The target was a PTS EIIB type-2 domain-containing protein from Anaerostipes, or possibly one domain of it: MENKTILVLCGAGFATSTVGAKMCEDVCKELGIKGNVQKRPATQGKTAIKQLEPDAILLMAKITLDFGDIPVVNGIPLITGRGKDEVRKNLKEVLSK

The starting design was a 94-residue minibinder: SALSLEEVLDLIEGLQKRFLDEQHEYMKIGSKDAMRKAGQIDDLQGKGIKLFDKVEKDPSLSDSQIRRMAYSYLETVPVDEEFRKIWNEVADRI

Folding the sequences together gives this model.
Amino acid sequence: MENKTILVLCGAGFATSTVGAKMCEDVCKELGIKGNVQKRPATQGKTAIKQLEPDAILLMAKITLDFGDIPVVNGIPLITGRGKDEVRKNLKEVLSK
Amino acid sequence: SALSLEEVLDLIEGLQKRFLDEQHEYMKIGSKDAMRKAGQIDDLQGKGIKLFDKVEKDPSLSDSQIRRMAYSYLETVPVDEEFRKIWNEVADRI
Repeated sequence: MENKTILVLCGAGFATSTVGAKMCEDVCKELGIKGNVQKRPATQGKTAIKQLEPDAILLMAKITLDFGDIPVVNGIPLITGRGKDEVRKNLKEVLSK
Repeated sequence: SALSLEEVLDLIEGLQKRFLDEQHEYMKIGSKDAMRKAGQIDDLQGKGIKLFDKVEKDPSLSDSQIRRMAYSYLETVPVDEEFRKIWNEVADRI
């Protein structure tokens, strides 16, 4: 049983990151992974990356940060309403390694 | 009415895309007022995601019900000059 830490970044609020976090939790359950899903605003992103050392990052806003080698999943298709399946697929790929 | 169901949903998708661009610009400014507006955008986007999720997952919704939900979402867009301008730009493309 594998533990994964997922960092969900949003712009300035928590509404979209809560939606993104729910999807991350659902994907983890589907894959049989024990997911530690953490929500942070972009302004705390650099600190959160250092503190959490996440296995993956889900972006729920347009965010400019240095993510290093951490896999990043673009959550924008989820926000625009017609790309939910694409985001879910990409999360599964990243979290399955 | 002036817009078909598909046109109303296209308007909402267009607003979500423009709101992402505006949020990005507000976050670059970073002032207290800019970050407040970025937060307002986040709230609107959360509601938009929930709307599309309901439309996708509830096959019992009629077109008129979906249309009514879509117009209800549009009514939550703030009336201040900045958000109204974005709304008008997107609406003109539909």

Every effect described here rests on how a structure prediction model rated the interface, so structures and outcomes alike were computed, not measured.

The site on the target included a loop from Gly11 to Phe14 that led into a helix bearing Ala15, Thr16 and Val19. Nearby, Ile76, Leu78 and Ile79 offered a hydrophobic surface, followed by Thr80 and Gly81, while Lys62, Arg82 and Lys84 supplied positive charge. The binder met this site with two helices. Helix 1 ran from the target's Arg82 past Ile79 to Lys62, and helix 2 ran from the target's Gly13 past Val19 to Lys84. Each mutant was made from, and compared with, the best design up to that point, called the parent sequence.

The first mutant combined Glu6 to Ser with Ile49 to Leu, and predicted affinity fell. Position 6, in helix 1, had no stable contact with the target as either residue. Ile49, in helix 2, had rested against the target's Val19, Leu78 and Ile79, and leucine kept those neighbours while adding Thr16. The contacts did not explain the decline, and neither mutation was kept.

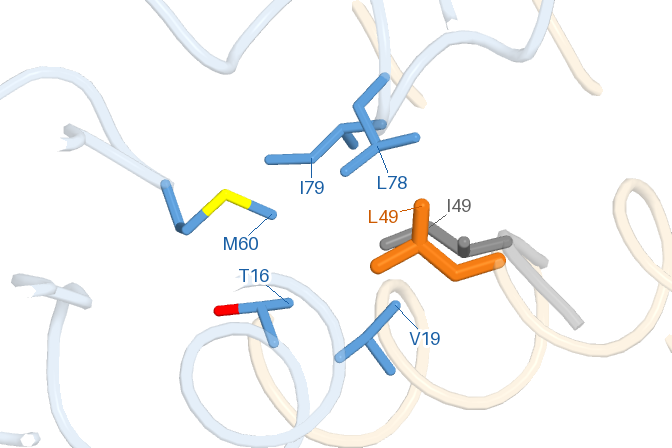
Binder Ile49 to Leu is shown with the old side chain in gray, the new one in orange, and the target's Thr16, Val19, Leu78 and Ile79 in blue. In every panel, a dashed line is a polar contact in that particular model; the text goes by what most predictions agree on, which may be fewer bonds.

Asp10 to Glu together with Asp53 to Trp gave a poorer predicted binder. Both aspartates had formed salt bridges, Asp10 from helix 1 to the target's Arg82 and Asp53 from helix 2 to the target's Lys84. Glutamate kept the charge but, a carbon longer, only grazed the arginine. Tryptophan traded its position's charge pair for packing against the target's Val19, Leu78 and Lys84. Either lost bridge could have been responsible.

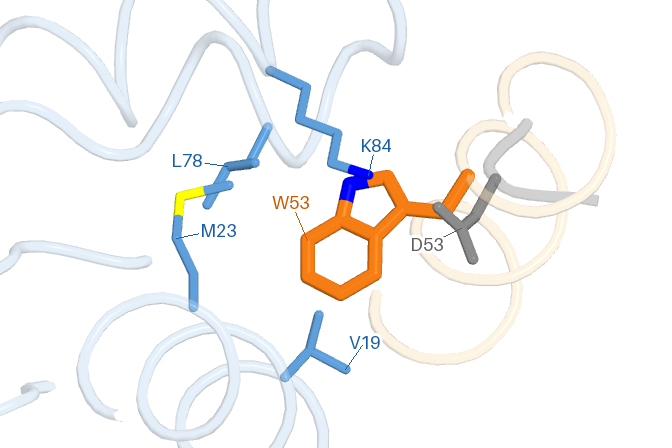
Binder Asp53 to Trp is shown beside the target's Val19, Met23, Leu78 and Lys84.

Leu9 to Lys, in helix 1, scored above the parent sequence. Leucine had only brushed the target's Arg82, and lysine put a positive charge near that arginine, which would normally be unfavorable. Elsewhere, binder Gln16 gained contact with the target's Thr80, while binder Leu20 lost contact with the target's Ile79. Lysine may have suited a partly exposed position better, but the contacts offered no clear reason for the gain. This mutant became the parent sequence.

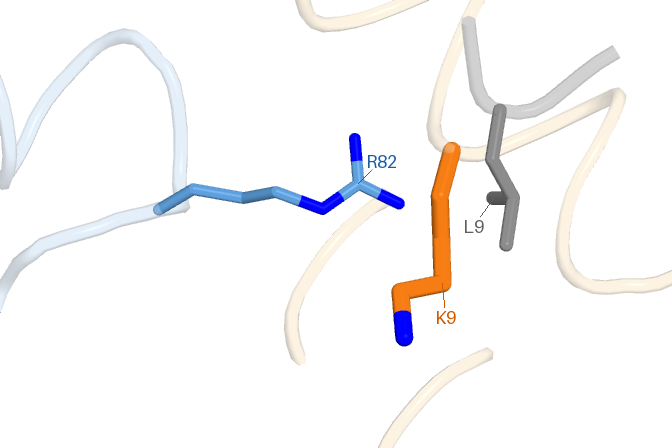
Binder Leu9 to Lys is shown near the target's Arg82.

With Leu20 to Phe and Phe52 to Ile, predicted binding was much weaker. In helix 1, Leu20 had touched the target's Ile76, and the larger ring reached Lys62 and Ile79 as well. In helix 2, Phe52 had lain against the target's Gly81, whereas isoleucine only skimmed Thr80. Binder Gln16 also lost its hydrogen bond to the backbone of the target's Ile79, and binder Glu13 stopped packing against the target's Arg82. The pair seemed to disturb how the helices sat, although the cost could not be divided between the mutations.

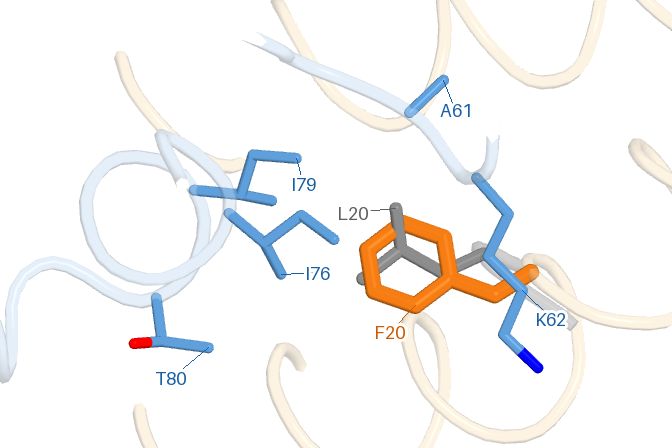
Binder Leu20 to Phe is shown among the target's Lys62, Ile76 and Ile79.

Ser64 to Asp left predicted affinity essentially unchanged. This position lay in helix 3, where neither side chain made a lasting contact with the target, so the added negative charge presumably had no partner. Ser64 stayed in the parent sequence.

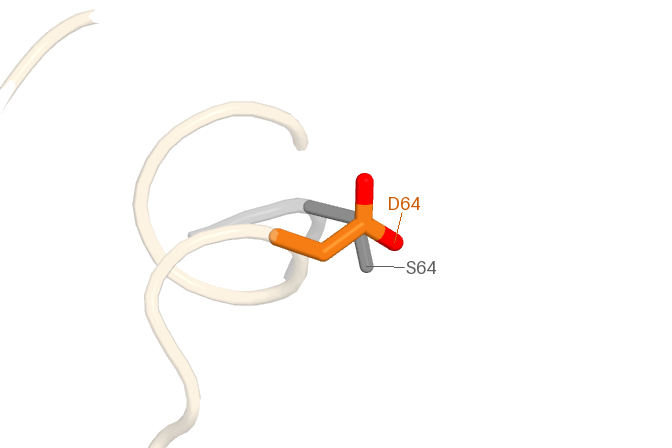
Binder Ser64 to Asp is shown with no target residue close enough to be drawn.

A mutant pairing Gln23 to Trp with Ile86 to Thr scored far below the parent sequence. Gln23, in helix 1, had lightly touched the target's Gly11, Ala12 and Ala61. Tryptophan pressed more fully on Gly11 and Ala61, but binder His24 lost its hold on the target's Lys62, and binder Met27 came away from the target's Gly11. The bulky ring may have displaced its neighbours. Position 86, in helix 4, stayed off the target, although a smaller, polar residue there could have weakened the binder's own fold.

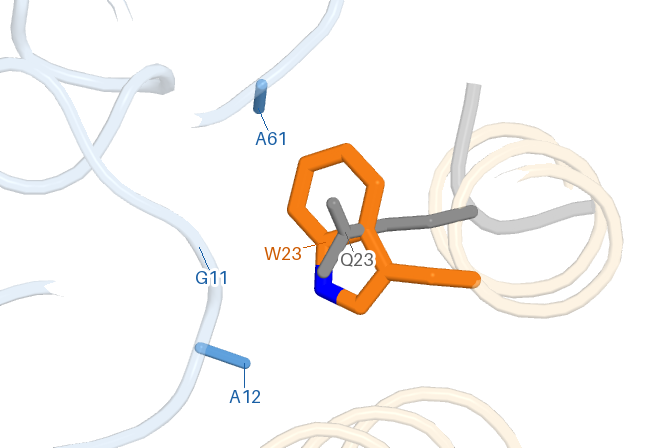
Binder Gln23 to Trp is shown with the target's Gly11, Ala12 and Ala61.

When His24 to Tyr was combined with Asp63 to Asn, predicted affinity rose sharply. His24, in helix 1, had leaned on the target's Lys62 and hydrogen-bonded to its backbone. Tyrosine kept the packing, as suits an aromatic ring beside a lysine's long carbon chain, and hydrogen-bonded to the target's Thr64 instead. The backbone of binder Glu6 also gained a hydrogen bond to the target's Arg82, and binder Ile49 picked up contact with the target's Leu78. Position 63, in helix 3, had no steady partner before or after, making tyrosine the likelier cause, though it was not tested alone. Both mutations joined Lys9 in the parent sequence.

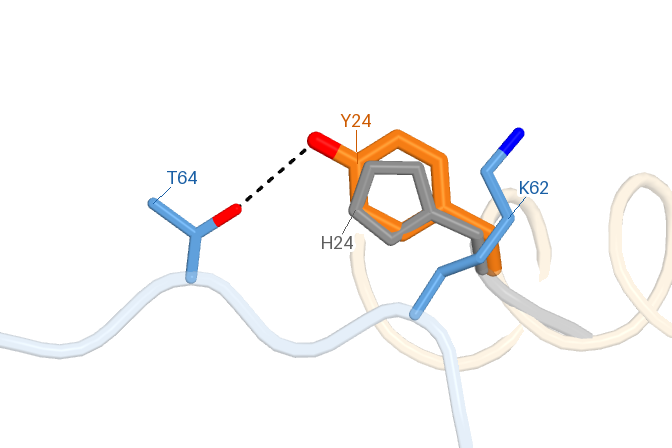
Binder His24 to Tyr is shown beside the target's Lys62 and Thr64.

Asp10 to Tyr made a far poorer predicted binder. The salt bridge to the target's Arg82 disappeared, and tyrosine found no stable contact to replace it. Binder Glu6 lost its backbone hydrogen bond to the same arginine, and binder Lys17 and Ile49 parted from the target's Thr80 and Leu78, respectively. As a single mutation, this was good evidence that Asp10 mattered. Taken with the earlier glutamate, it suggested that both the charge and the reach of aspartate suited the position.

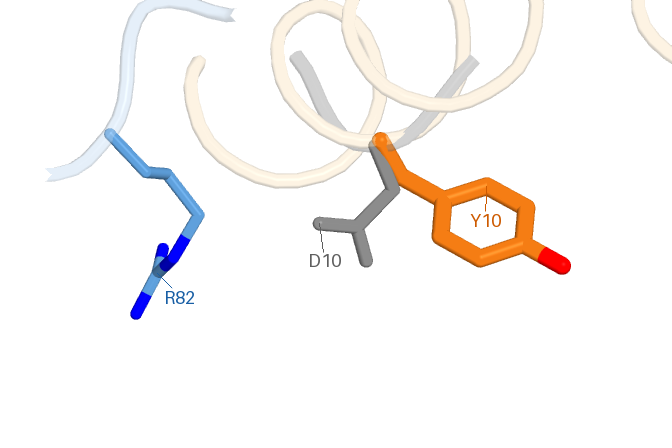
Binder Asp10 to Tyr is shown with the target's Arg82.

Predicted binding with Gln23 to Leu was weaker. Leucine settled against the target's Gly11, where glutamine had made only glancing contact with Gly11, Ala12 and Ala61. Meanwhile binder Tyr24 lost its hydrogen bond to the target's Thr64, and binder Ile49 left the target's Leu78. As with tryptophan, firmer contact at position 23 came with losses next door, perhaps because flexible, polar glutamine fitted there with less disturbance.

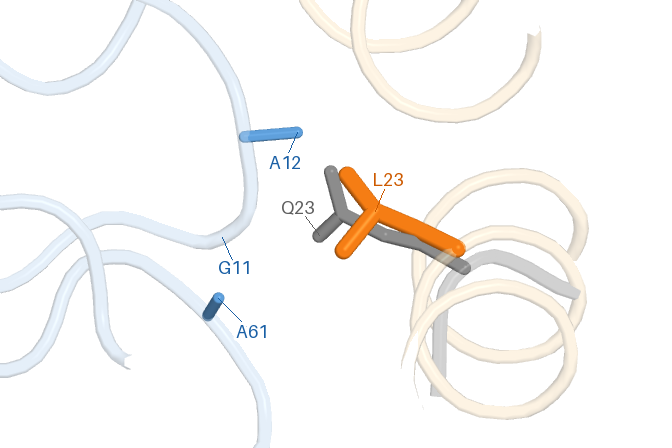
Binder Gln23 to Leu is shown near the target's Gly11, Ala12 and Ala61.

The next mutant carried Glu13 to Asp and Leu20 to Gln, and predicted affinity fell steeply. Glu13, in helix 1, had lain along the target's Arg82 and formed a salt bridge with it, but the shorter aspartate hydrogen-bonded to the target's Thr80 instead. Leu20 in this parent sequence had contacted the target's Lys62, Ile76 and Ile79, of which polar glutamine kept only Ile76. Binder Tyr24 and Gln45 also lost their respective links to the target's Thr64 and Thr16. The missing charge pair and the thinner hydrophobic packing were both plausible causes.

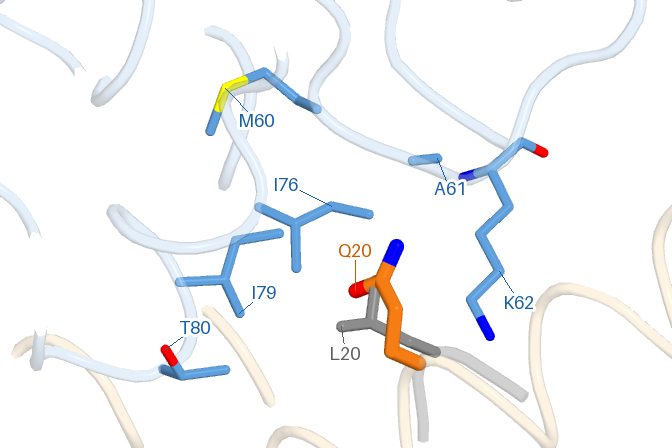
Binder Leu20 to Gln is shown among the target's Lys62, Ile76 and Ile79.

Asp21 to Trp, in helix 1, scored about level with the parent sequence. A salt bridge to the target's Lys62 gave way to a faint touch, and binder Tyr24 lost its hydrogen bond to the target's Thr64. Apparently neither interaction was essential, a reminder that salt bridges which look alike in a model can differ in value. The mutation was not kept.

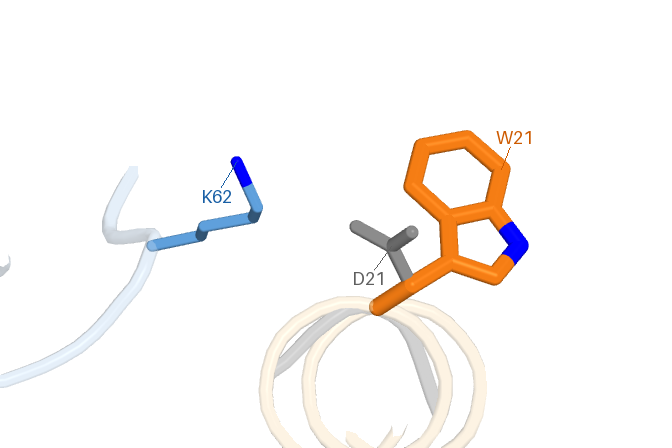
Binder Asp21 to Trp is shown beside the target's Lys62.

Leu20 to Phe with Gln23 to Arg produced a poorer predicted binder. Phenylalanine gained the target's Ala61 and kept Lys62 and Ile76, but gave up Ile79. Arginine reached further than glutamine, hydrogen-bonding to the target's Thr16 and the backbone of its Met60. Against these gains, binder Asp21, Tyr24 and Gln45 lost their interactions with the target's Lys62, Thr64 and Thr16, respectively. The new hydrogen bonds seemingly did not make up for the rearrangement.

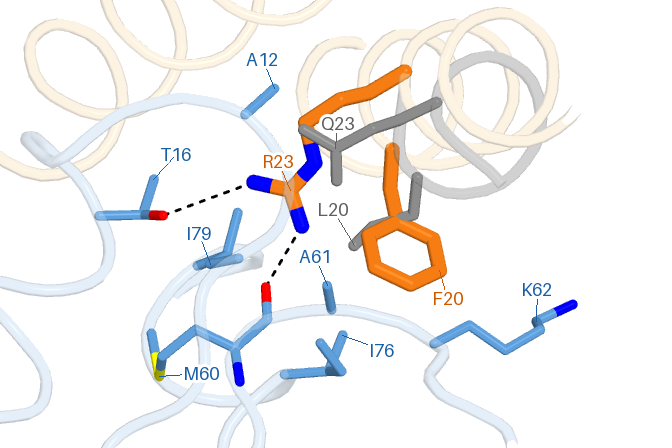
Binder Leu20 to Phe and Gln23 to Arg are shown with the target's Thr16, Met60, Ala61, Lys62, Ile76 and Ile79.

After Asp42 to Asn, predicted affinity held steady. Asp42, in helix 2, had hydrogen-bonded to the backbone of the target's Phe14, Ala15 and Thr16, and to the Thr16 side chain. Backbone NH groups at the start of a helix are natural partners for a side-chain oxygen. Asparagine kept the bond to that threonine's side chain and engaged the backbone of the target's Ala12, Phe14 and Ala15, while binder Ile49 lost contact with the target's Leu78. Hydrogen bonding seemed to count for more than charge here, and Asp42 was retained.

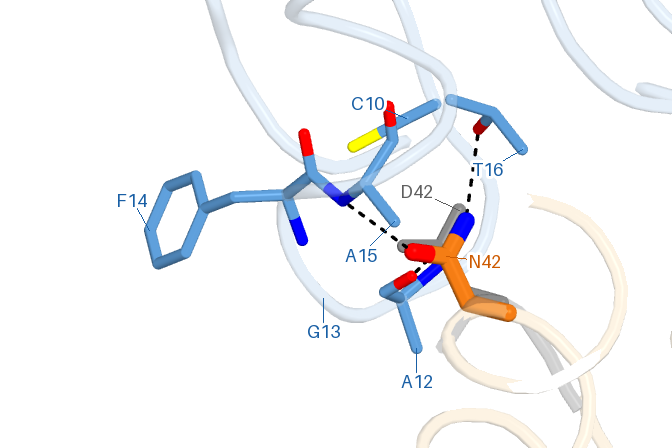
Binder Asp42 to Asn is shown with the target's Ala12, Gly13, Phe14, Ala15 and Thr16.

On its own, Leu20 to Phe scored below the parent sequence. The ring again exchanged the target's Ile79 for Ala61, and binder Asp21, Tyr24 and Gln45 lost the same interactions as when Arg23 was present. Phenylalanine was therefore enough to cause those losses. Since both residues are hydrophobic, leucine's advantage probably lay in its size and shape.

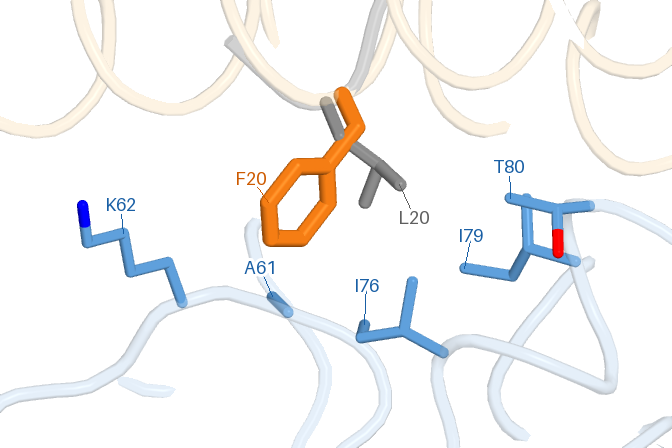
Binder Leu20 to Phe is shown near the target's Ala61, Lys62, Ile76 and Ile79.

Ala38 to Ser, in helix 2, made no appreciable difference to predicted binding. Alanine had just reached the target's Ala12, and serine touched both Gly11 and Ala12 as lightly. The added hydroxyl found no steady hydrogen bond to the target, and the mutation was set aside.

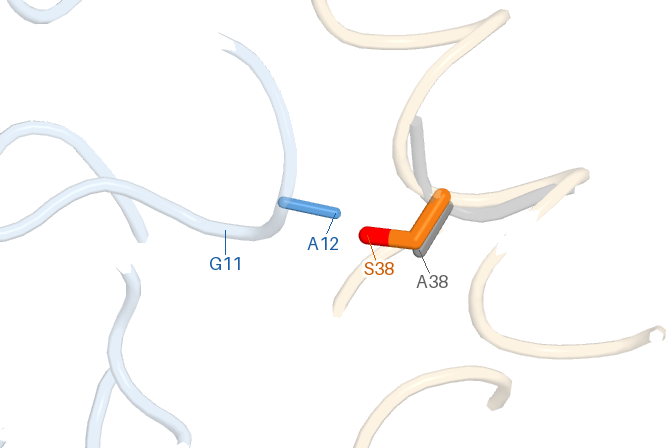
Binder Ala38 to Ser is shown beside the target's Gly11 and Ala12.

The Gln45 to Leu mutant was about as good a predicted binder as the parent sequence. From helix 2, leucine lay against the target's Thr16 and Ile79 just as glutamine had, suggesting that the position needed bulk more than an amide. Binder Glu6 lost its backbone hydrogen bond to the target's Arg82, and binder Ile49 its contact with the target's Leu78, at no evident net cost. Gln45 stayed.

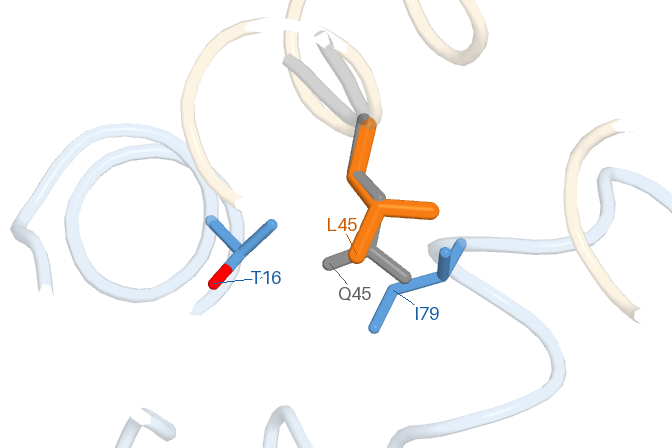
Binder Gln45 to Leu is shown with the target's Thr16 and Ile79.

With Glu6 to Arg and Gln45 to Glu, predicted affinity fell a long way. In this parent sequence Glu6 had both a salt bridge and a backbone hydrogen bond to the target's Arg82, and the mutation left two positive charges side by side instead. Glu45 kept contact with the target's Ile79 but not Thr16. Binder Gln16 and Phe52 also drew away from the target's Thr80 and Arg82, respectively. Repulsion at position 6 was a likely contributor, but so was placing a carboxylate against a hydrophobic residue at position 45.

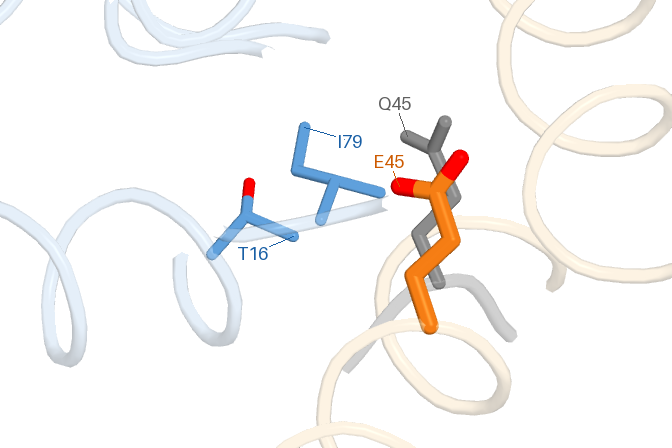
Binder Gln45 to Glu is shown near the target's Thr16 and Ile79.

Gly46 to Tyr, in helix 2, scored roughly the same as the parent sequence. Glycine had scarcely met the target's Ala15 and Thr16, whereas the ring lay on Ala15 and Val19. Binder Met35 gained contact with the target's Ala12, and binder Ile49 took over from Gln45 against the target's Thr16. There was evidently room for a large side chain, but filling it brought no predicted benefit, and Gly46 remained.

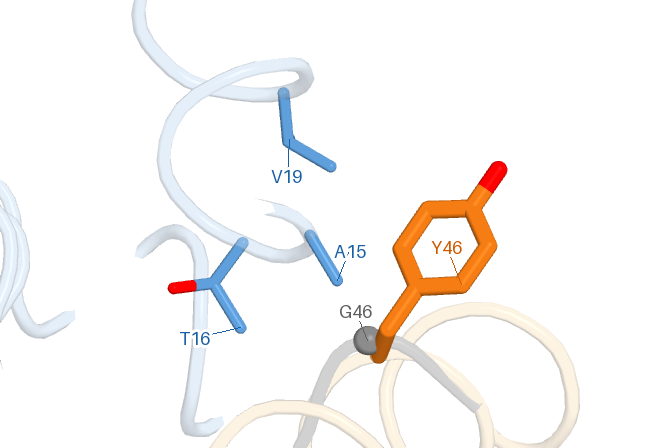
Binder Gly46 to Tyr is shown beside the target's Ala15, Thr16 and Val19.

Phe52 to Lys made predicted binding far weaker. The ring had covered the target's Gly81 and Arg82, while lysine hardly reached Gly81. Binder Glu6 lost its backbone hydrogen bond to the target's Arg82, and binder Gln16 its packing on the target's Thr80. Glycine leaves its backbone open to a flat ring, and neither lysine nor the earlier isoleucine reproduced that contact, which suggested that aromatic shape mattered here.

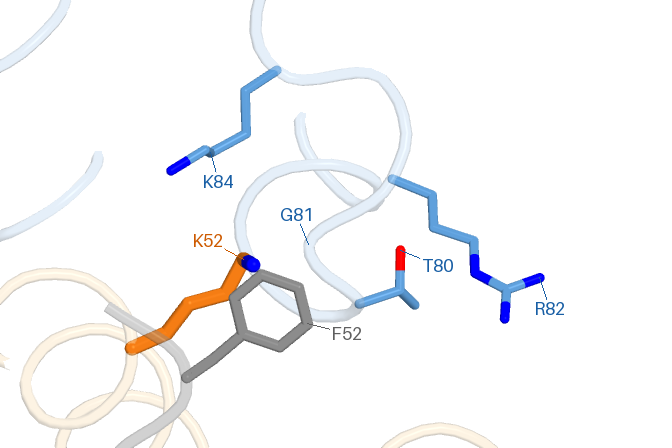
Binder Phe52 to Lys is shown with the target's Thr80, Gly81, Arg82 and Lys84.

The best design overall carried Leu9 to Lys, His24 to Tyr and Asp63 to Asn. It scored far above the starting design, and its interface was predicted with confidence.

Its sequence was: SALSLEEVKDLIEGLQKRFLDEQYEYMKIGSKDAMRKAGQIDDLQGKGIKLFDKVEKDPSLSNSQIRRMAYSYLETVPVDEEFRKIWNEVADRI

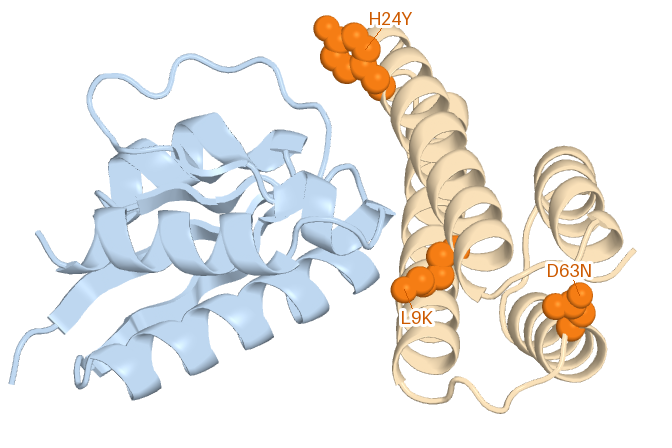
The whole final complex is shown with the target in pale blue, the binder in pale orange, and the side chains that differ from the start as orange spheres.

The predictions favored a binder that held the target closely from Ile76 to Arg82. That meant acidic residues facing the target's Arg82, most clearly binder Asp10, with Glu6 and Glu13 supported only by double mutants. It also meant an aromatic ring at binder position 52 over the target's Gly81, and a medium-sized hydrophobic residue, leucine, at position 20 against the target's Ile76 and Ile79. Further along helix 1, the predictions favored glutamine at position 23 and, in company with Asn63, tyrosine at position 24 against the target's Lys62. Lysine was preferred to leucine at binder position 9, for reasons that remained unclear.

Other binder positions allowed more freedom. Position 42 accepted either aspartate or asparagine to hydrogen-bond with the target's backbone, position 45 accepted uncharged glutamine or leucine, and positions 21, 38, 46 and 64 tolerated the replacements tried. The changes to avoid were removing or reversing the negative charge around the target's Arg82, giving up the ring at binder position 52, and crowding positions 20 and 23, where new contacts repeatedly came at the expense of existing ones.